The target is an XRE family transcriptional regulator from Enterobacteriaceae.

Target sequence: MTGWELRIWRKSMLWSREKAAREFGVTQRTWHAWENAVQVDVTVWRTTQALSVRDLLPHMQGMRKADIIRRLENELGETAEDV

Starting nanobody (VHH) sequence: QVQLQESGGGLVQPGSSLRLSCAASGFTFDNYKMHWVRQAPGKGPEWVSIIDGKGNRTNYATSVKGRFSISRDNPSKTLYLQMNSLRPEDSAVYYCARGDFFIIFGFLRSGSDVYRGQGTQVTVSS

In silico complex, binder last:
Amino acid sequence: MTGWELRIWRKSMLWSREKAAREFGVTQRTWHAWENAVQVDVTVWRTTQALSVRDLLPHMQGMRKADIIRRLENELGETAEDV
Amino acid sequence: QVQLQESGGGLVQPGSSLRLSCAASGFTFDNYKMHWVRQAPGKGPEWVSIIDGKGNRTNYATSVKGRFSISRDNPSKTLYLQMNSLRPEDSAVYYCARGDFFIIFGFLRSGSDVYRGQGTQVTVSS
Repeated sequence: MTGWELRIWRKSMLWSREKAAREFGVTQRTWHAWENAVQVDVTVWRTTQALSVRDLLPHMQGMRKADIIRRLENELGETAEDV
Repeated sequence: QVQLQESGGGLVQPGSSLRLSCAASGFTFDNYKMHWVRQAPGKGPEWVSIIDGKGNRTNYATSVKGRFSISRDNPSKTLYLQMNSLRPEDSAVYYCARGDFFIIFGFLRSGSDVYRGQGTQVTVSS
């Protein structure tokens, strides 16, 4: 994951840099450095996946089981590698 | 079935304005964040803008901030992109897309498993 991809992820969450820094437990200065980095650590990447799933939770009640599974596979990406 | 149909593209001169539309069907439109993405020939997809389900909160790519405005009309299930002060570098195929599928790998890399339309061509000729 690049810093540019991390910035797009944050914007798609409709988060400020301040909000994103709080969610990751870092300073805004650290967050700004991550968004401008060539690469971010894999733990940052895994945290974005977890937060994306958390953001999906309120919408799952109205979804069919198959649709929930497909969206989780898209958000996590891990089942495509394991098959 | 989820369906998205973009329209309103065309050939325009630099400094012109265009308004793109996206007609949505097959899902509860108000419950979803919506995005605009564009792809120029020979380049990867570029994220342009997002709007929340109610239409109250928006965000933009730095390259379009202050020139483009995203909006939505939930009763008509329609998403809009107002593009002002168009530049040659804005030339691309523009896609609308449902927000739940924009996270991280699929859309920005390959467009795989993304609910998007066929796109509408915008050409800004200098």

Nothing here is measured: all structures and effects on binding are computed predictions.

## Trial 1: K33N, N59E, R109K

Following K33N, N59E and R109K, the nanobody is predicted to bind more weakly than the starting design, which remains the incumbent. Originally, binder Lys33 and Arg109 form salt bridges with target Asp55 and Glu5, respectively, and binder Asn59 rests against target Lys11. The variant cannot be placed reliably on the target. Removing the charge that pairs with Asp55 is a plausible cost, but the three effects cannot be separated.

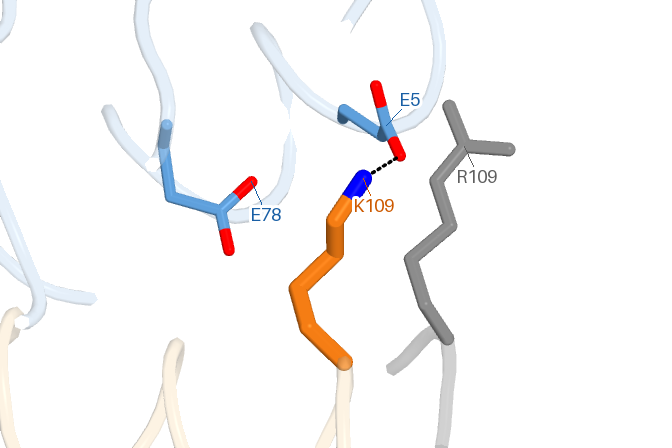
R109K with target Glu5 and Glu78, showing the old side chain in gray, the new one in orange and target residues in blue. Throughout, dashed lines are the polar contacts of just the one model drawn; a bond that most other predictions lack is treated as absent in the text.

## Trial 2: Y32D, D100Y

In the Y32D/D100Y variant, the predicted interaction is about as strong as before, and the incumbent stays. The salt bridge to target Arg71 passes from binder Asp100 to the new Asp32, while Tyr100 lies against target Ser12 and hydrogen-bonds to its backbone. The pose shifts, and the backbone of binder Asn31 gains a hydrogen bond to target His59. Gains and losses appear to balance.

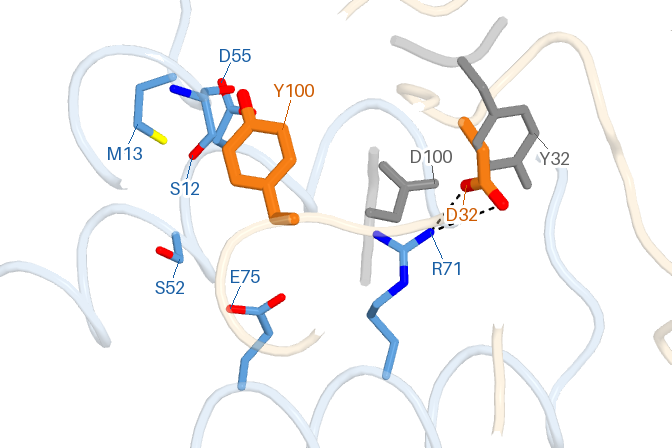
D100Y and Y32D with target residues including Ser12, Asp55, Arg71 and Glu75.

## Trial 3: D100G, F105L

Introducing D100G and F105L into CDR3 gives a large improvement in predicted binding, and both are carried forward. Binder position 100 gives up its salt bridge with target Arg71, leaving a glycine that only grazes Arg71 and Glu75. Binder Leu105 packs against target Glu5, whereas Phe105 has no stable contact. Glycine may relieve repulsion from Glu75 or let the loop settle, and leucine may fit better than the ring; neither is tested alone.

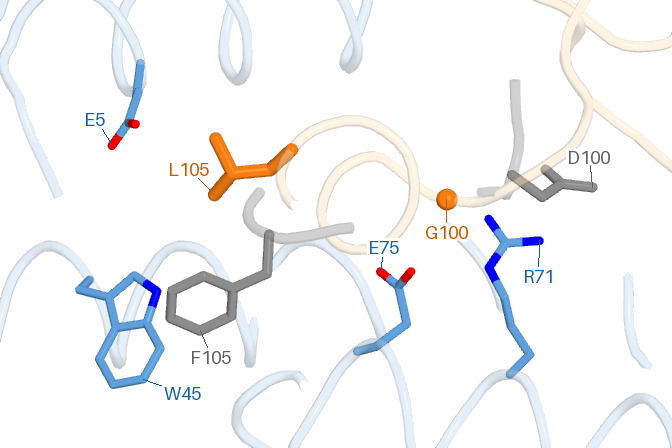
D100G and F105L with target Glu5, Trp45, Arg71 and Glu75.

## Trial 4: G106R

With G106R, modelled target engagement is comparable to the incumbent's, and the mutation is not adopted. Binder Gly106 makes no lasting contact, and the arginine only brushes target Thr79. The added charge finds no steady partner, which may explain the lack of effect.

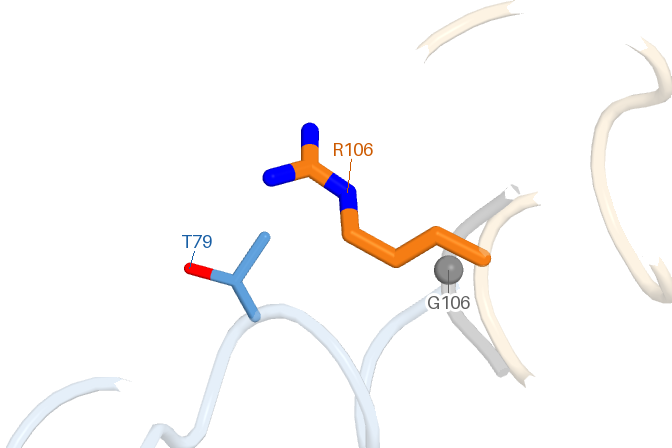
G106R with target Thr79.

## Trial 5: G99R, S110R

Following G99R and S110R, the nanobody is expected to bind more weakly, so the incumbent stands. Unlike the serine it replaces, binder Arg110 reaches the target, forming a salt bridge with Asp82 and a hydrogen bond to the Glu81 backbone. Binder Ile50 also gains contact with target Leu14, while position 99 loses its faint contact with target Arg71. These contacts do not explain the decline; a bulky residue in place of Gly99 may strain CDR3.

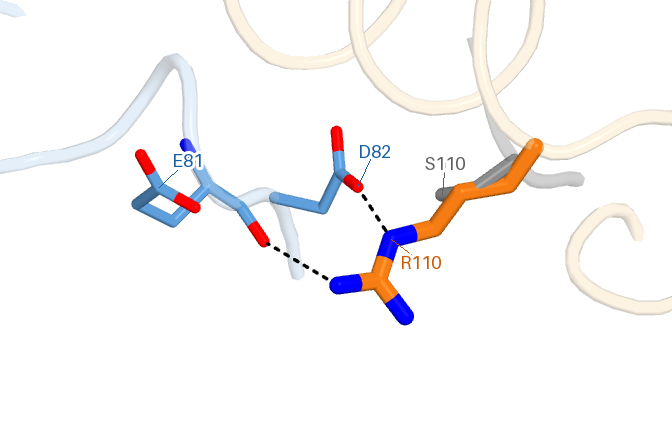
S110R with target Glu81 and Asp82.

## Trial 6: N31L, T58S, G106R

In the N31L/T58S/G106R variant, the predicted interaction is strengthened, making this the incumbent. In CDR1, position 31 trades a hydrogen bond to the target Gly62 backbone for packing against Gly62 and Met63. Binder Ser58, like threonine before it, only skims target Leu14, and binder Arg106 again brushes target Thr79. Binder Asn59 loses a hydrogen bond to the target Lys11 backbone. Nonpolar contact between leucine and methionine is a plausible contributor, since G106R alone is neutral, but N31L is not isolated.

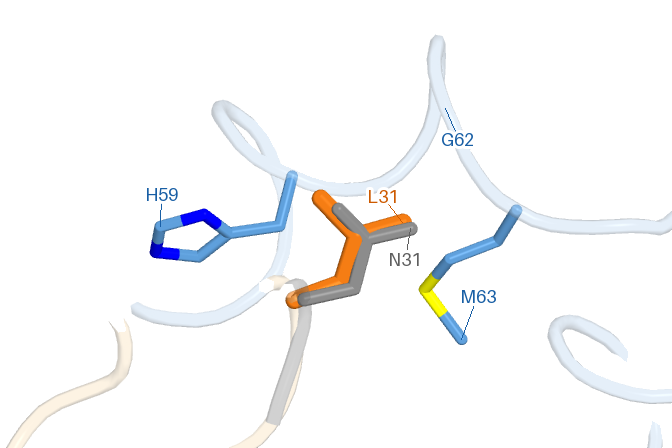
N31L with target His59, Gly62 and Met63.

## Trial 7: G26D, R98G, R109K

Introducing G26D, R98G and R109K produces a steep decline in predicted binding, and none is kept. Binder Lys109 preserves the salt bridge with target Glu5, position 26 remains marginal to target Arg64, and position 98 has no steady target contact in either form. Binder Leu108 loses its packing against target Ile8. Such modest changes hardly explain the drop. Arg98, at the base of CDR3, may support the loop in a way glycine cannot.

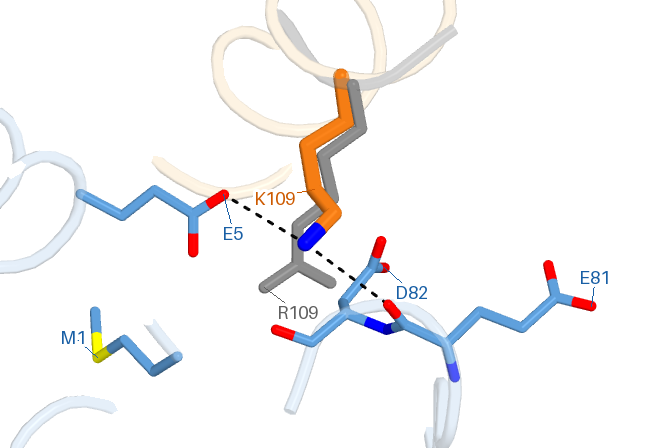
R109K with target Met1, Glu5, Glu81 and Asp82.

## Trial 8: S110H

With S110H, modelled target engagement improves, and the variant becomes the incumbent. Binder His110 makes only glancing contact with target Glu81, where serine has no steady partner, but binder Arg106 now forms a salt bridge with target Asp82. The benefit may therefore be indirect, through the positioning of CDR3. Binder Leu108 again leaves target Ile8, suggesting that this contact is dispensable.

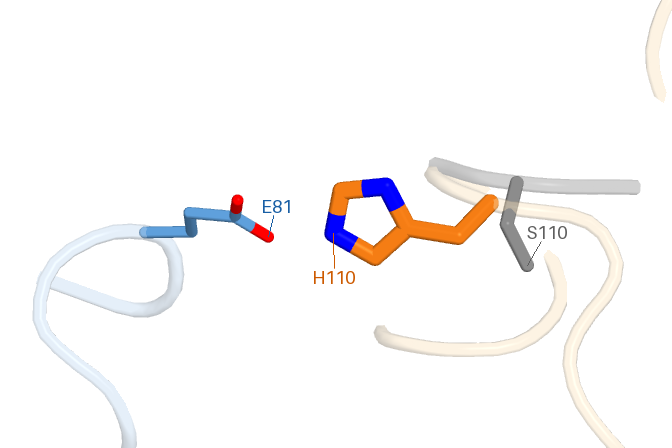
S110H with target Glu81.

## Trial 9: R57W, N59Y, I103Q

Following R57W, N59Y and I103Q, the nanobody is predicted to bind far more weakly, and the incumbent is retained. In CDR2, Trp57 still lies against target Leu14 but lacks the arginine's hydrogen bond to its backbone. Binder Tyr59 bonds to that backbone instead and extends its packing from target Lys11 to Leu14 and Trp15. Binder position 103 stays at the fringe of target Asn74. The contacts offer no clear cause, although two large aromatics may crowd this edge.

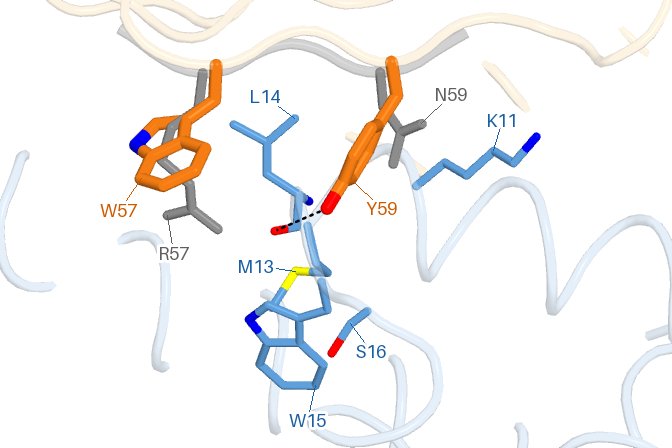
N59Y and R57W with target residues including Lys11, Leu14 and Trp15.

## Trial 10: L31P

In the L31P variant, the computed interaction is weakened, so leucine stays. Binder Pro31 keeps contact with target Met63 but loses Gly62. Changes spread further: binder Phe102 moves from target Trp45 and Thr48 to Asn74 and Gly77, binder Asp52 leaves target Leu14, and binder Leu108 regains target Ile8. Proline's constrained backbone may reshape CDR1 and unsettle the neighbouring loops.

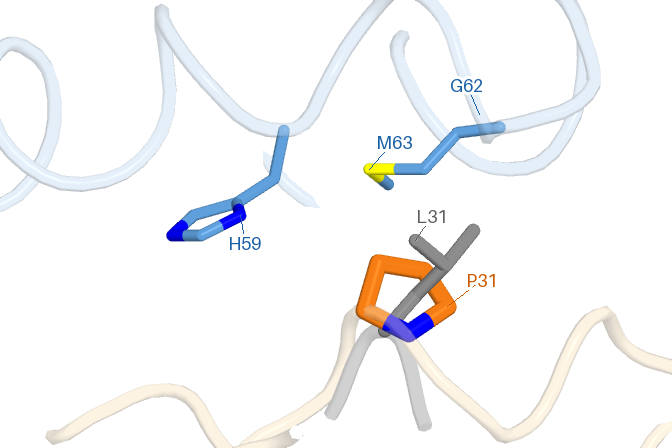
L31P with target His59, Gly62 and Met63.

## Trial 11: R57E

Introducing R57E brings no appreciable shift in predicted binding, and the incumbent is unchanged. Binder Glu57 loses the hydrogen bond to the target Leu14 backbone but still packs against that residue. Tolerance of a charge reversal suggests that neither this bond nor the positive charge is essential.

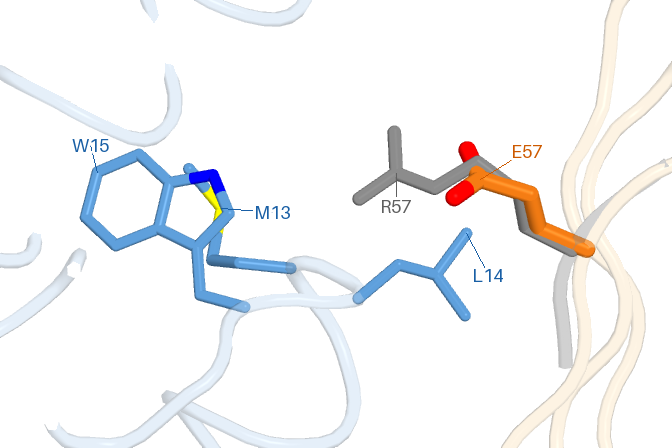
R57E with target Met13, Leu14 and Trp15.

## Trial 12: I50Y, D52V, R106S

With I50Y, D52V and R106S, modelled target engagement is greatly reduced, and the set is discarded. In the incumbent, binder Ile50 and Asp52 sit against target Ser12 and Leu14, while binder Arg106 bonds to the target Asn74 backbone and pairs with Asp82. No dependable binding geometry emerges for the variant. Crowding by tyrosine and loss of the arginine's polar contacts are both possible causes.

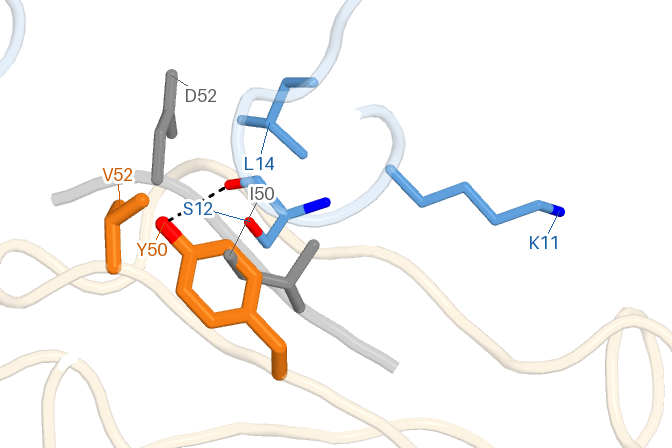
I50Y and D52V with target Lys11, Ser12 and Leu14.

## Trial 13: R109Y

Following R109Y, the nanobody is expected to bind much more weakly, and arginine is retained. Binder Arg109 forms a salt bridge with target Glu5 that neutral tyrosine cannot reproduce, and the variant's placement becomes uncertain. This single mutation shows that the position matters to the prediction, probably through charge pairing, although the ring may also fit poorly.

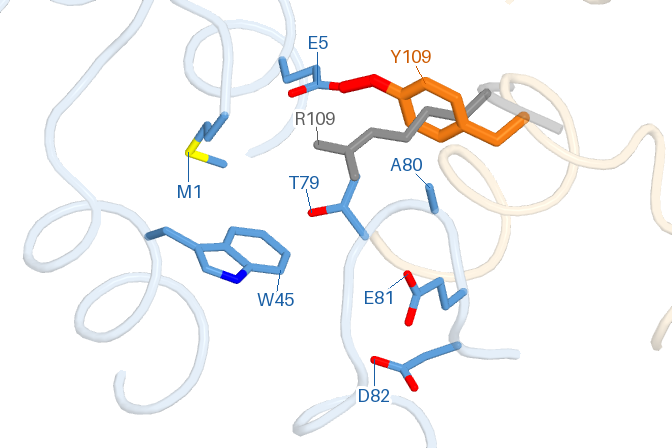
R109Y with target residues including Glu5, Trp45 and Asp82.

## Trial 14: I50D, S58M, G100Q

In the I50D/S58M/G100Q variant, the predicted interaction is severely weakened, leaving the incumbent in place. Beforehand, binder Ile50 packs against target Ser12, while binder Ser58 skims target Leu14 and binder Gly100 grazes target Arg71 and Glu75. The variant has no well-defined pose. Burying a charge at position 50 could be costly, as could restricting the loop at position 100, but neither effect is isolated.

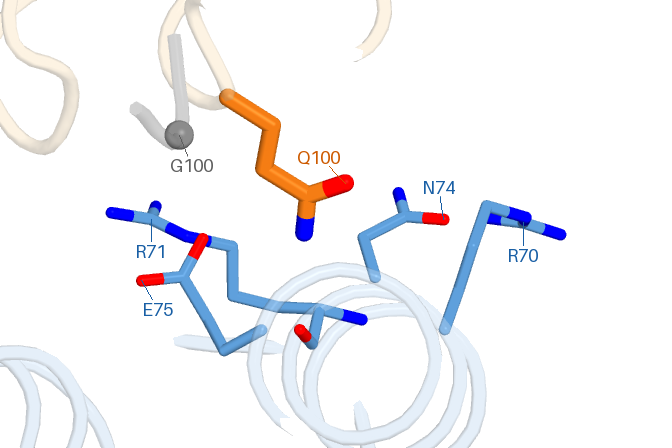
G100Q, with the variant laid onto the earlier design's pose, beside target Arg70, Arg71, Asn74 and Glu75.

## Trial 15: F101L

Introducing F101L causes a large decline in predicted binding, so phenylalanine stays. Binder Phe101 packs against target Ile8 and Trp9, whereas leucine reaches only Trp9. Along CDR3, Phe102 loses target Thr48, Leu105 loses target Trp45, and Arg106 loses its salt bridge with target Asp82. The ring appears both to fill a hydrophobic site and to hold the loop in position.

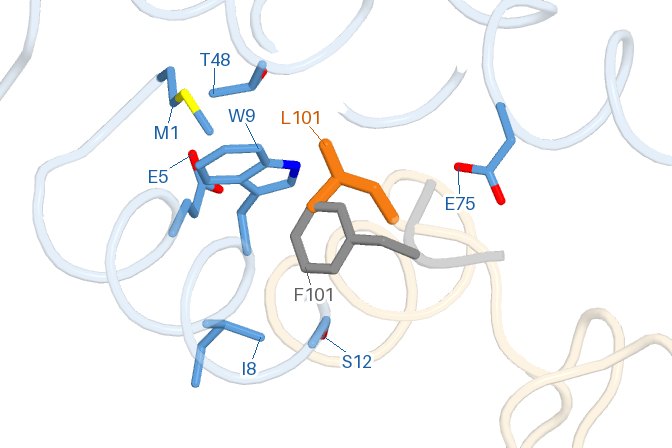
F101L with target residues including Ile8, Trp9 and Thr48.

## Trial 16: L31N, R57S, I103Q

With L31N, R57S and I103Q, modelled target engagement is comparable to that of the incumbent, which is kept. Binder Asn31 gives up packing against target Gly62 and Met63 for faint contact with His59 and Gly62. Binder Ser57 still rests on target Leu14 without the backbone hydrogen bond, and position 103 remains marginal to target Asn74. Any advantage of Leu31 thus seems modest or dependent on context, and I103Q alone is unlikely to explain trial 9.

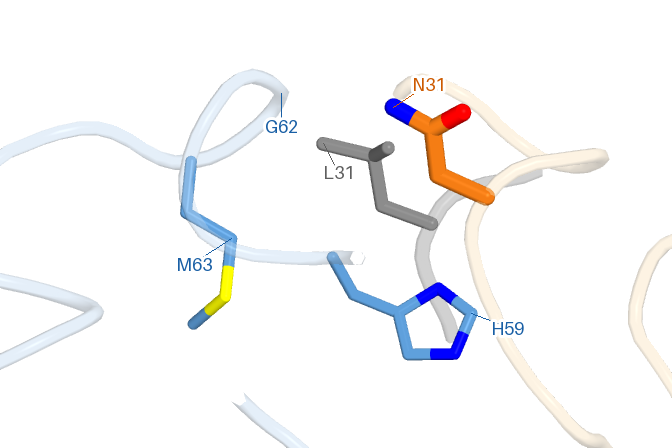
L31N with target His59, Gly62 and Met63.

## The final design and what the predictions favor

The best design is the trial 8 variant, carrying N31L, T58S, D100G, F105L, G106R and S110H. It is predicted to bind far better than the start, with a confidently modelled interface.

Final sequence: QVQLQESGGGLVQPGSSLRLSCAASGFTFDLYKMHWVRQAPGKGPEWVSIIDGKGNRSNYATSVKGRFSISRDNPSKTLYLQMNSLRPEDSAVYYCARGGFFIILRFLRHGSDVYRGQGTQVTVSS

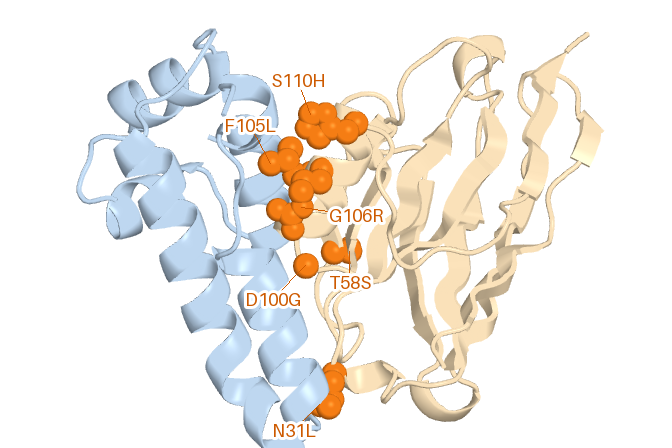
The final complex, with the target in pale blue, the binder in pale orange and side chains that differ from the start as orange spheres.

The predictions favor a hydrophobic CDR3 against the target's helices: Phe101 on target Ile8 and Trp9, Phe102 on target Trp45, Thr48, Gln49 and Glu75, and Leu105 on target Glu5 and Trp45. Positive side chains complement this core, with binder Arg109, Lys33 and Arg106 pairing with target Glu5, Asp55 and Asp82, respectively. Single mutations most clearly support the binder's aromatic ring at 101, arginine at 109 and histidine at 110. Gly100 and Leu105 are supported as a pair.

Elsewhere, binder Trp47, Ile50, Asp52, Asn59 and the Tyr60 backbone line the target stretch from Ile8 to Leu14, and binder Leu31 meets target Gly62 and Met63. Binder position 57 is permissive, accepting glutamate and, in combination, serine.

The predictions disfavor proline at binder position 31, leucine at 101 and tyrosine at 109. With less certainty, because the mutations come in groups, they also disfavor removing the binder's Lys33 or Arg98, placing tyrosine or aspartate at 50 or arginine at 99, and pairing large aromatics at 57 and 59. Added contacts alone do not ensure better predicted binding; preserving the fit of CDR3 appears to matter more.